Side-chain replacements in a nanobody against a prolyl 4-hydroxylase domain protein

The target is the prolyl 4-hydroxylase alpha subunit Fe(2+) 2OG dioxygenase domain-containing protein from Pseudomonadota.

Target sequence: MEYKYKEIKNFLPKEQFKSLQDLIFSNTFPWFFQPHQTKDDGYFMSHNFFYNNKPNSIFYEDYIVSIIQKLKVNMVSEVRANLLFKTKKHIQSEFHVDKPFYCKTALLYVNTNNGHTLLKNKIKIKAEENKLLIIDTKTPHAAVSQTDKDRRIVINFNYL

Starting nanobody, numbered sequentially along the chain: QVQLVESGGGLVQAGGSLRLSCAASGATSSINSYTWFRQAPGKEREFVAAVNTFSGRTTYLPSVKGRFTISRDNAKNTVYLQMSSLKPEDTAVYYCGGGRLFGRTDPDYVSYWGQGTQVTVSS

Backbone model:
């Protein structure tokens, strides 16, 4: 089965993207530990901007709403940043879909690194800063960790 | 590091006009909102106006709305506060602030402060 996906390079205006990147990499940006792992997975961190029909972060209005408007979203389900730590070798997470219901999933890559997003049909999507990957929720995907940067950060948008 | 330097303050008669400038330098990618605050003797710092760096949205203290205009020159990395119809109660030290959150009236949300510039409005 062929999975449909779309990549948009340089998605946000440069100044806007750099401001977002600066926030997310700052020492004052709050991250929450996530112990979700299999035997071979590492731990990761998350920051939830929007969940359960409400903002969950003081940064939602100033950094995320304009991105949602650019995506022409009818309804936001969740916006979440995930941080993967550097590993000695590339480690693939389990394939998953983000939501149990049909929606769009967009991944905004916050930094360039040698990790990638793997679609179940074996397509590799490079982690390139300010690139947006759009898939539907039925497209199984996995994160593959980086070996070259301390942090790999992707913002997940799930929306209708 | 970020530096904010205010200028343009001074003595002006009531009804007059003044334009304050705030020159920003250094690693300004950490600033998403520029804000003017003011502080009269014996009072707390009071929010005056804010501008969002990339959207250009503005917000104002109600008592100055229609008299003050905040703007930003992207090329010069300079924020302005155009003040008109000045009143004696506008007398204060005006501070330029920079932070990540737009339109917050609590000065604790400001990450970087200038040293301030005095505005005195005589009757």
């Amino acid at each position: 089965m062929e999975y449909k996906y779309k990549e948009i390079k340089n998605f946000l205006p440069k100044e806007q993207f750099k401001s977002l990147q600066d926030l997310i990499f700052s020492n004052t940006f709050p991250w929450f530990f996530q112990p979700h792992q299999t035997k071979d997975d590492g731990y990761f961190m998350s920051h939830n901007f929007f969940y359960n029909n409400k903002p969950n972060s003081i940064f939602y209005e100033d950094y995320i709403v304009s991105i949602i408007q650019k995506l022409k979203v009818n309804m936001v389900s969740e916006v979440r940043a995930n941080l993967l730590f550097k590993t000695k070798k590339h480690i693939q997470s389990e394939f998953h879909v983000d939501k149990p219901f049909y929606c769009k999933t967009a991944l905004l890559y916050v930094n360039t690194n040698n990790g990638h997003t793997l679609l179940k049909n074996k397509i590799k999507i490079k982690a390139e800063e300010n690139k947006l990957l759009i898939i539907d929720t039925k497209t199984p995907h996995a994160a593959v960790s980086q070996t070259d940067k301390d942090r790999r950060i992707v913002i997940n948008f799930n929306y209708l | 590091q970020v530096q904010l330097v205010e200028s343009g303050g001074g003595l002006v008669q009531a009804g007059g006009s003044l334009r304050l400038s705030c020159a920003a330098s250094g690693a300004t990618s950490s600033i998403n909102s520029y804000t003017w605050f003011r502080q009269a003797p014996g009072k707390e710092r009071e929010f005056v106006a804010a501008v969002n760096t990339f959207s250009g949205r503005t917000t104002y203290l109600p008592s100055v709305k229609g008299r003050f205009t905040i703007s930003r020159d992207n090329a010069k990395n300079t924020v302005y506060l155009q003040m008109s119809s000045l009143k004696p109660e506008d007398t204060a030290v005006y501070y330029c602030g920079g932070g990540r959150l737009f339109g917050r009236t609590d000065p604790d949300y400001v990450s970087y402060w200038g040293q301030g510039t005095q505005v005195t409005v005589s009757s």

All structures and binding outcomes described here are computed predictions, and none comes from an assay.

The first candidate, S30I+F54I, changes CDR1 and CDR2 and ranks worse than the starting design, which remains the baseline. In that baseline, binder Ser30 grazes target Asp22 and binder Phe54 rests against target Gln16. The variant cannot be placed reliably on the target, so its contacts are unknown, and neither replacement can be blamed alone.

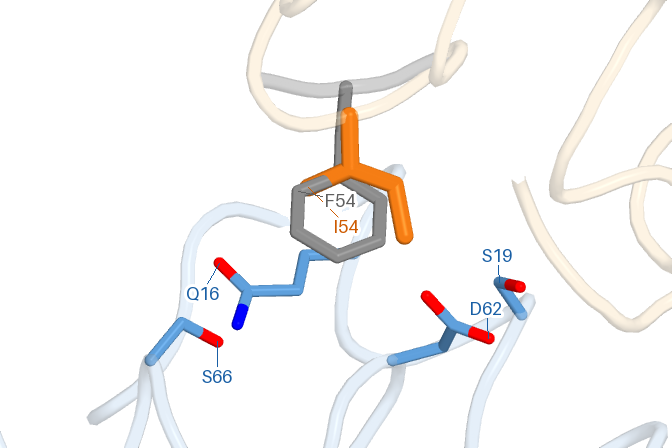
F54I laid onto the earlier design's pose, with the old side chain in gray, the new one in orange and target Gln16, Ser19, Asp62 and Ser66 in blue. Only one of the repeated predictions is pictured each time, with dashes for its possible hydrogen bonds; the text counts only contacts that most of the models share.

With S55R, in CDR2, computed binding goes down. Binder Ser55 has no persistent partner on the target, and the arginine variant yields no trustworthy complex, so the contacts do not explain the decline. Serine stays.

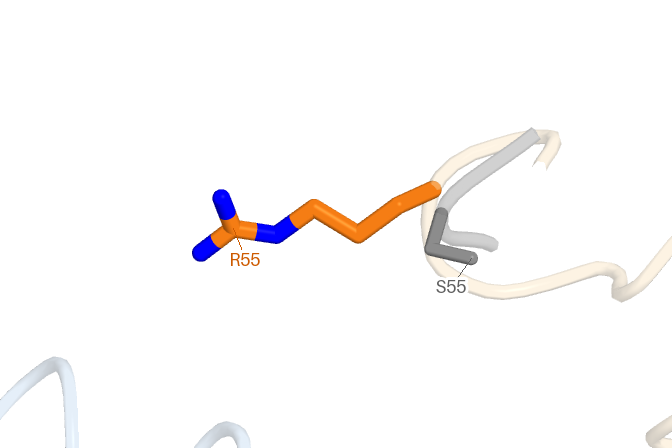
S55R laid onto the earlier design's pose, with no target residue near enough to draw.

R100K, in CDR3, is inferior by the score and is dropped. Binder Arg100 forms a salt bridge with target Asp22 and lies against target Leu23 and Tyr63. Lysine keeps the charge, yet its binding mode is uncertain. This suggests that the site also needs arginine's reach or its flat guanidinium group, which can pair with a carboxylate while resting on neighbouring side chains.

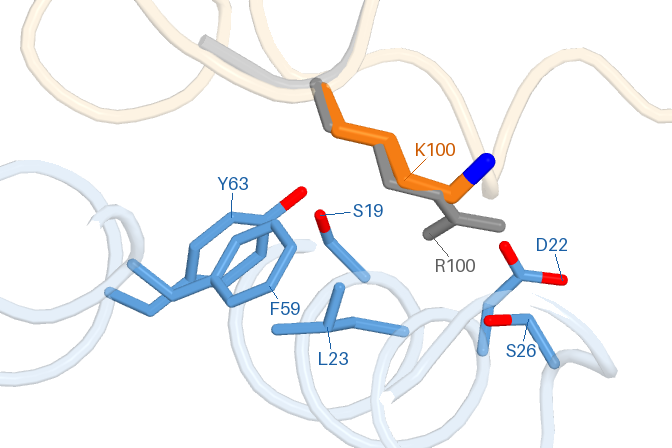
R100K laid onto the earlier design's pose, among target residues including Asp22, Leu23 and Tyr63.

S30V, in CDR1, ranks worse, and the starting design is again retained. Serine's light contact with target Asp22 gives way to a complex that cannot be modelled with confidence. A branched, nonpolar side chain is probably a poor neighbour for this carboxylate, since it offers neither a hydrogen bond nor an opposite charge.

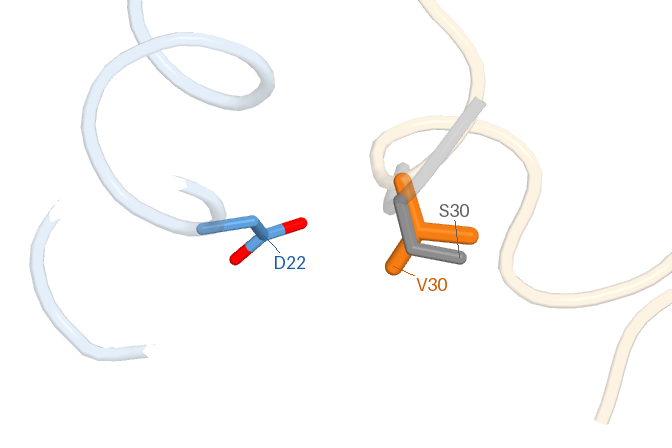
S30V beside target Asp22.

S29Y, at the adjacent CDR1 position, ranks better and becomes the baseline. Binder Ser29 only brushes target Lys18, Ser19 and Asp22, whereas tyrosine settles against Lys18 and Asp22 and makes a backbone hydrogen bond with Ser19. The ring likely covers a stretch of target helix that serine is too small to engage.

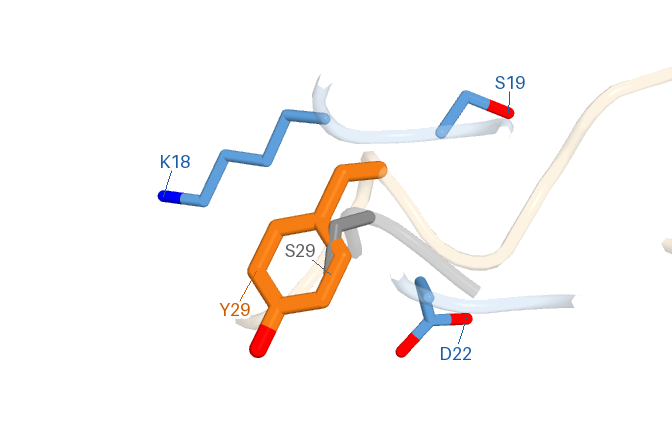
S29Y with target Lys18, Ser19 and Asp22.

T53R+F102N, spanning CDR2 and CDR3, is superior by the score, and both replacements are carried forward. Binder Thr53 has no stable contact, while Arg53 forms a salt bridge with target Glu15. Binder position 102 keeps its backbone hydrogen bond to target Asp62 with either side chain. Hydrogen bonds also appear from binder Asn32 to target Ser19 and from binder Asn52 to the backbone of target Asp62. The new charge pair is a plausible contributor, but its effect cannot be separated from that of removing the phenylalanine.

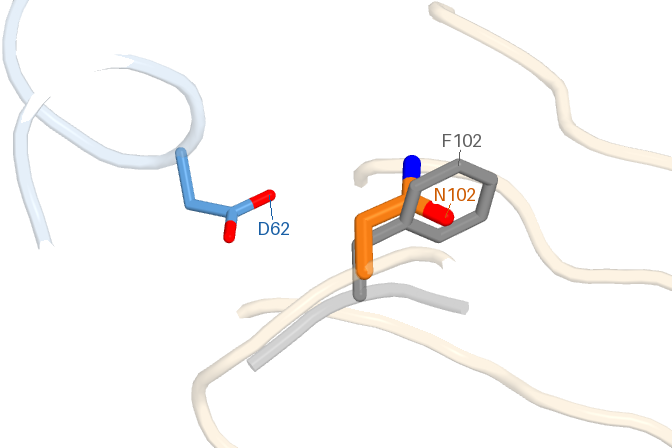
F102N next to target Asp62.

With S30R, computed binding goes up, and the replacement joins the baseline. The marginal contact between binder Ser30 and target Asp22 becomes a salt bridge. Nearby in CDR1, binder Thr28 gains a hydrogen bond to target Glu15, and binder Tyr29 gains a backbone hydrogen bond to the same residue. Set beside the valine and isoleucine candidates, this suggests that position 30 benefits from a long, positive side chain that complements the acid, and that nonpolar bulk is no substitute.

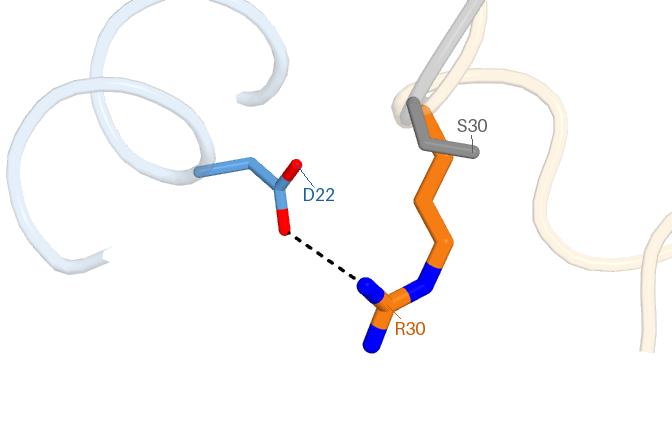
S30R beside target Asp22.

S33A, in CDR1, ranks about the same, so the baseline keeps serine. Neither side chain holds a lasting contact with the target. Binder Asn52 gains a hydrogen bond to target Asp62 while binder Asn32 loses its bond to target Ser19, changes that may offset each other or simply matter little.

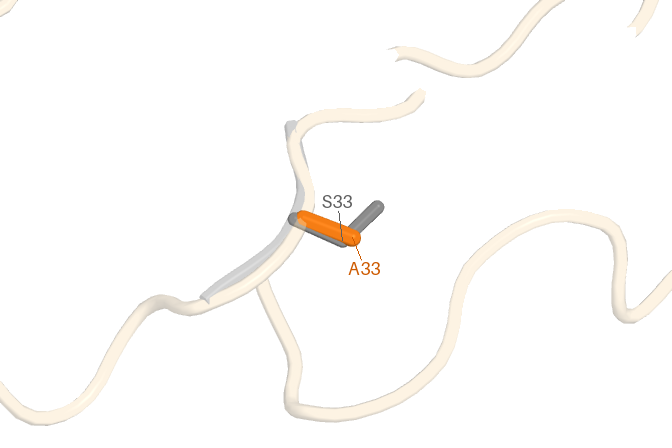
S33A, with no target residue near enough to draw.

Y29S restores the starting residue at this CDR1 position and is inferior by the score. Binder Tyr29 lies against target Lys18 and Asp22 and has backbone hydrogen bonds to Glu15 and Ser19, while serine retains only the contact with Lys18. Binder Thr28 also loses its bond to target Glu15, and binder Leu101 its contact with target Asp62. Because backbone bonds vanish along with the ring, tyrosine probably helps position the loop as well as covering surface. It is kept.

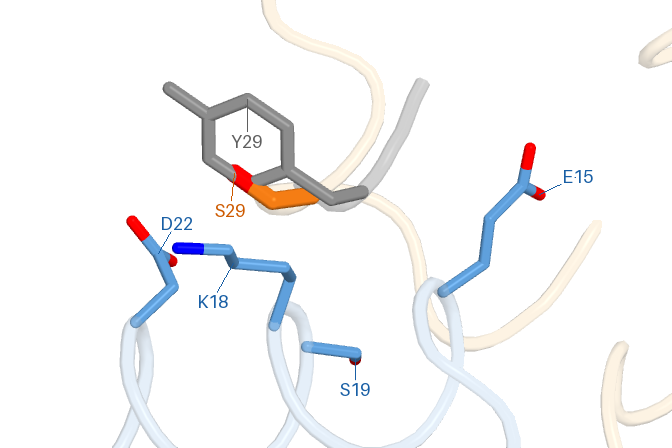
Y29S with target Glu15, Lys18, Ser19 and Asp22.

R53N+N102Y ranks far worse and is discarded. Binder Arg53 both leans on target Glu15 and pairs with its charge, whereas the shorter, neutral asparagine hardly reaches it. Binder Tyr102 preserves the backbone bond to target Asp62. In CDR1, Thr28 and Tyr29 lose their hydrogen bonds to target Glu15, and Asn32 its bond to target Ser19. Binder Arg72, in the framework, picks up a salt bridge to Glu15 and binder Arg30 adds packing against target Asp22, evidently without compensating. Losing the Arg53 salt bridge is a likely cause, though the aromatic ring at 102 may share responsibility.

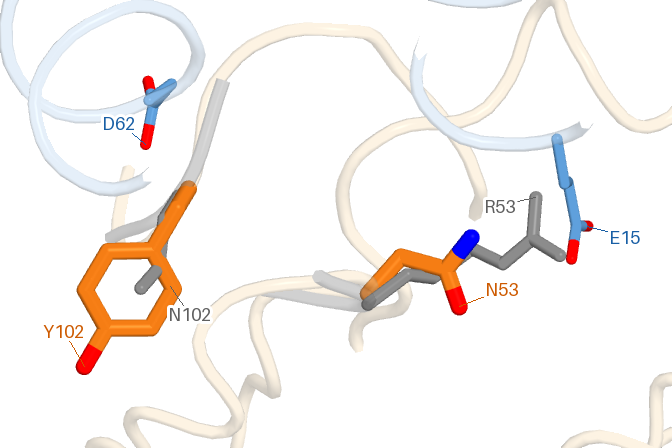
R53N+N102Y with target Glu15 and Asp62.

For F54L+L101I, in CDR2 and CDR3, computed binding goes down sharply, and the baseline stands. Binder Phe54 spans target Glu15, Gln16 and Ser19, but leucine reaches only Gln16. Binder Leu101 sits against target Ile58, Phe59 and Asp62, and isoleucine gives up Asp62. The same CDR1 hydrogen bonds disappear as in the previous candidate, although binder Arg30 gains packing with target Asp22 and binder Asn52 a hydrogen bond to target Asp62. Both replacements remain hydrophobic, so shape appears to matter at one or both positions.

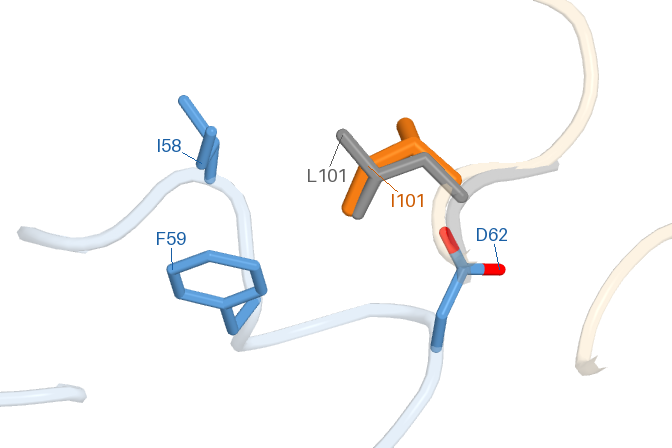
L101I with target Ile58, Phe59 and Asp62.

L101N alone is far inferior by the score and is not adopted. Asparagine maintains none of leucine's contacts with target Ile58, Phe59 and Asp62, and a new salt bridge from binder Arg57 to target Glu61 does not make up the difference. This candidate isolates position 101. The likely explanation is that a polar amide cannot take leucine's place on the hydrophobic patch formed by the target loop residues Ile58 and Phe59.

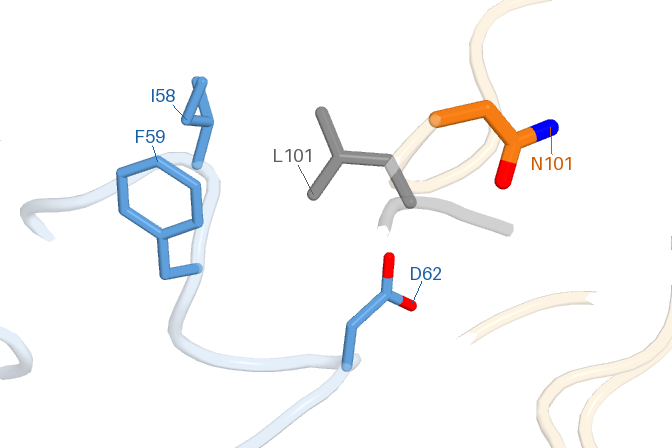
L101N with target Ile58, Phe59 and Asp62.

F54L+L101K ranks far worse, leaving the baseline unchanged. Where binder Phe54 meets the target helix around Gln16 and binder Leu101 meets the hydrophobic loop patch, the variant has no dependable docked arrangement at all. A charge on that patch is plausibly costly, but the loss of the Phe54 ring is again mixed into the result.

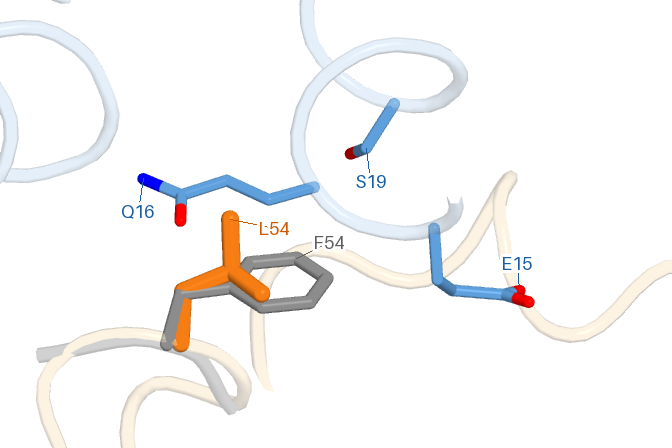
F54L laid onto the earlier design's pose, with target Glu15, Gln16 and Ser19.

With R53K+L101G, computed binding goes down, and neither replacement is kept. Binder Lys53 preserves the salt bridge to target Glu15, though without arginine's packing. Binder Gly101 leaves target Ile58 and Phe59 and only skims Asp62. Either loss could account for the decline. It is milder than with L101N, which may mean that an absent side chain is tolerated better here than a mismatched polar one, although the paired replacement clouds the comparison.

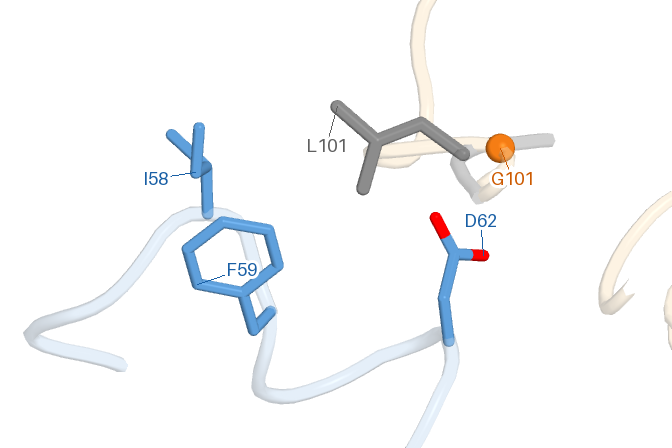
L101G with target Ile58, Phe59 and Asp62.

R100L is far inferior by the score, so arginine stays. In the baseline, binder Arg100 pairs with target Asp22, rests on target Leu23 and Tyr63, and hydrogen-bonds to the target's Thr28. Leucine makes only a backbone hydrogen bond to Tyr63, and binder Asn32 loses its bond to target Ser19. Together with R100K, this implies that neither charge nor hydrophobicity alone reproduces what arginine supplies.

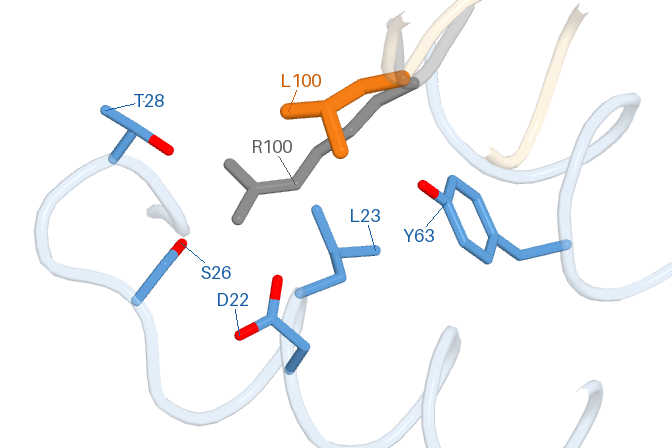
R100L with target Asp22, Leu23, Ser26, Thr28 and Tyr63.

N102G+D108S, both in CDR3, ranks better and becomes the baseline. Binder Gly102 keeps the backbone hydrogen bond to target Asp62, and binder position 108 has no consistent contact before or after. Elsewhere, binder Ser33 gains a hydrogen bond to target Asp62 and binder Arg57 a salt bridge to target Glu61, while binder Asn32 loses its bond to target Ser19. Glycine may let the loop settle more easily, and removing an aspartate may reduce repulsion from an acidic surface, but neither effect is isolated.

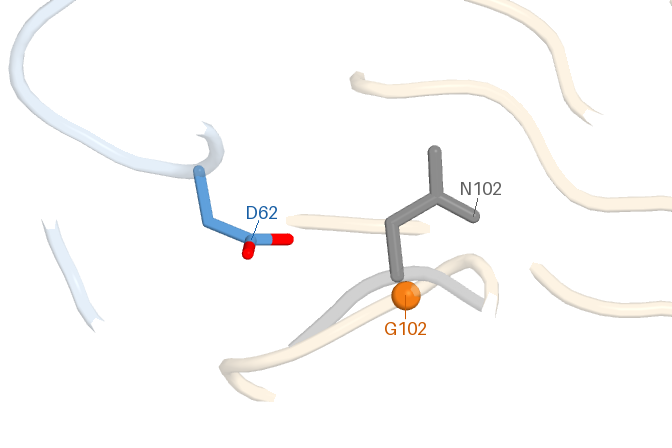
N102G next to target Asp62.

This candidate is the best overall. It carries S29Y+S30R+T53R+F102G+D108S, ranks far better than the start and has a confidently predicted interface.

Final sequence: QVQLVESGGGLVQAGGSLRLSCAASGATYRINSYTWFRQAPGKEREFVAAVNRFSGRTTYLPSVKGRFTISRDNAKNTVYLQMSSLKPEDTAVYYCGGGRLGGRTDPSYVSYWGQGTQVTVSS

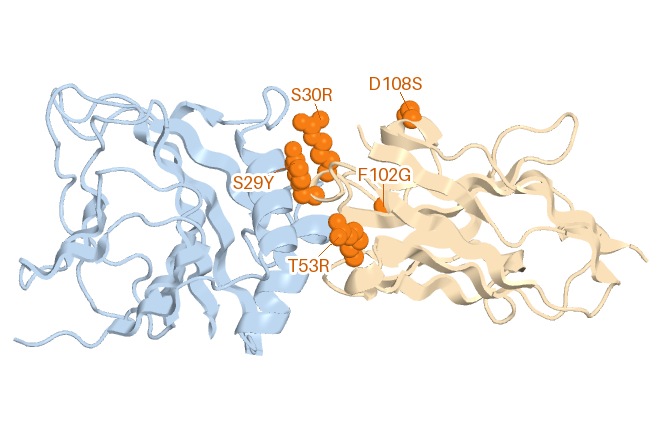
The whole final complex, with the target in pale blue, the binder in pale orange and the side chains that differ from the start as orange spheres.

The predictions favor a binder that meets this target's acidic helix residues with long, positive side chains: Arg30 and Arg100 at target Asp22, and Arg53 at target Glu15. They also favor closely fitted packing, with binder Tyr29 along target Glu15, Lys18 and Asp22, binder Leu101 on target Ile58 and Phe59, and binder Phe54 against target Glu15 and Gln16. Single replacements support the choices at 29, 30, 100 and 101, while those at 53, 54, 102 and 108 rest on paired ones. Target Asp62 takes hydrogen bonds from binder Asn32, Ser33 and Asn52 and from position 102, where the bond involves the backbone and the better candidates carry glycine or asparagine in place of a ring. Binder Arg57 adds a salt bridge to target Glu61, though its importance is untested.

On the binder, the predictions disfavor branched nonpolar residues at 30, a return to serine at 29, and a polar residue in place of Leu101. They also discourage assuming that conservative replacements are safe, since R100K and F54L+L101I both rank worse. Nor is extra positive charge favored everywhere, as S55R shows: it appears to help where the side chain can reach a target carboxylate.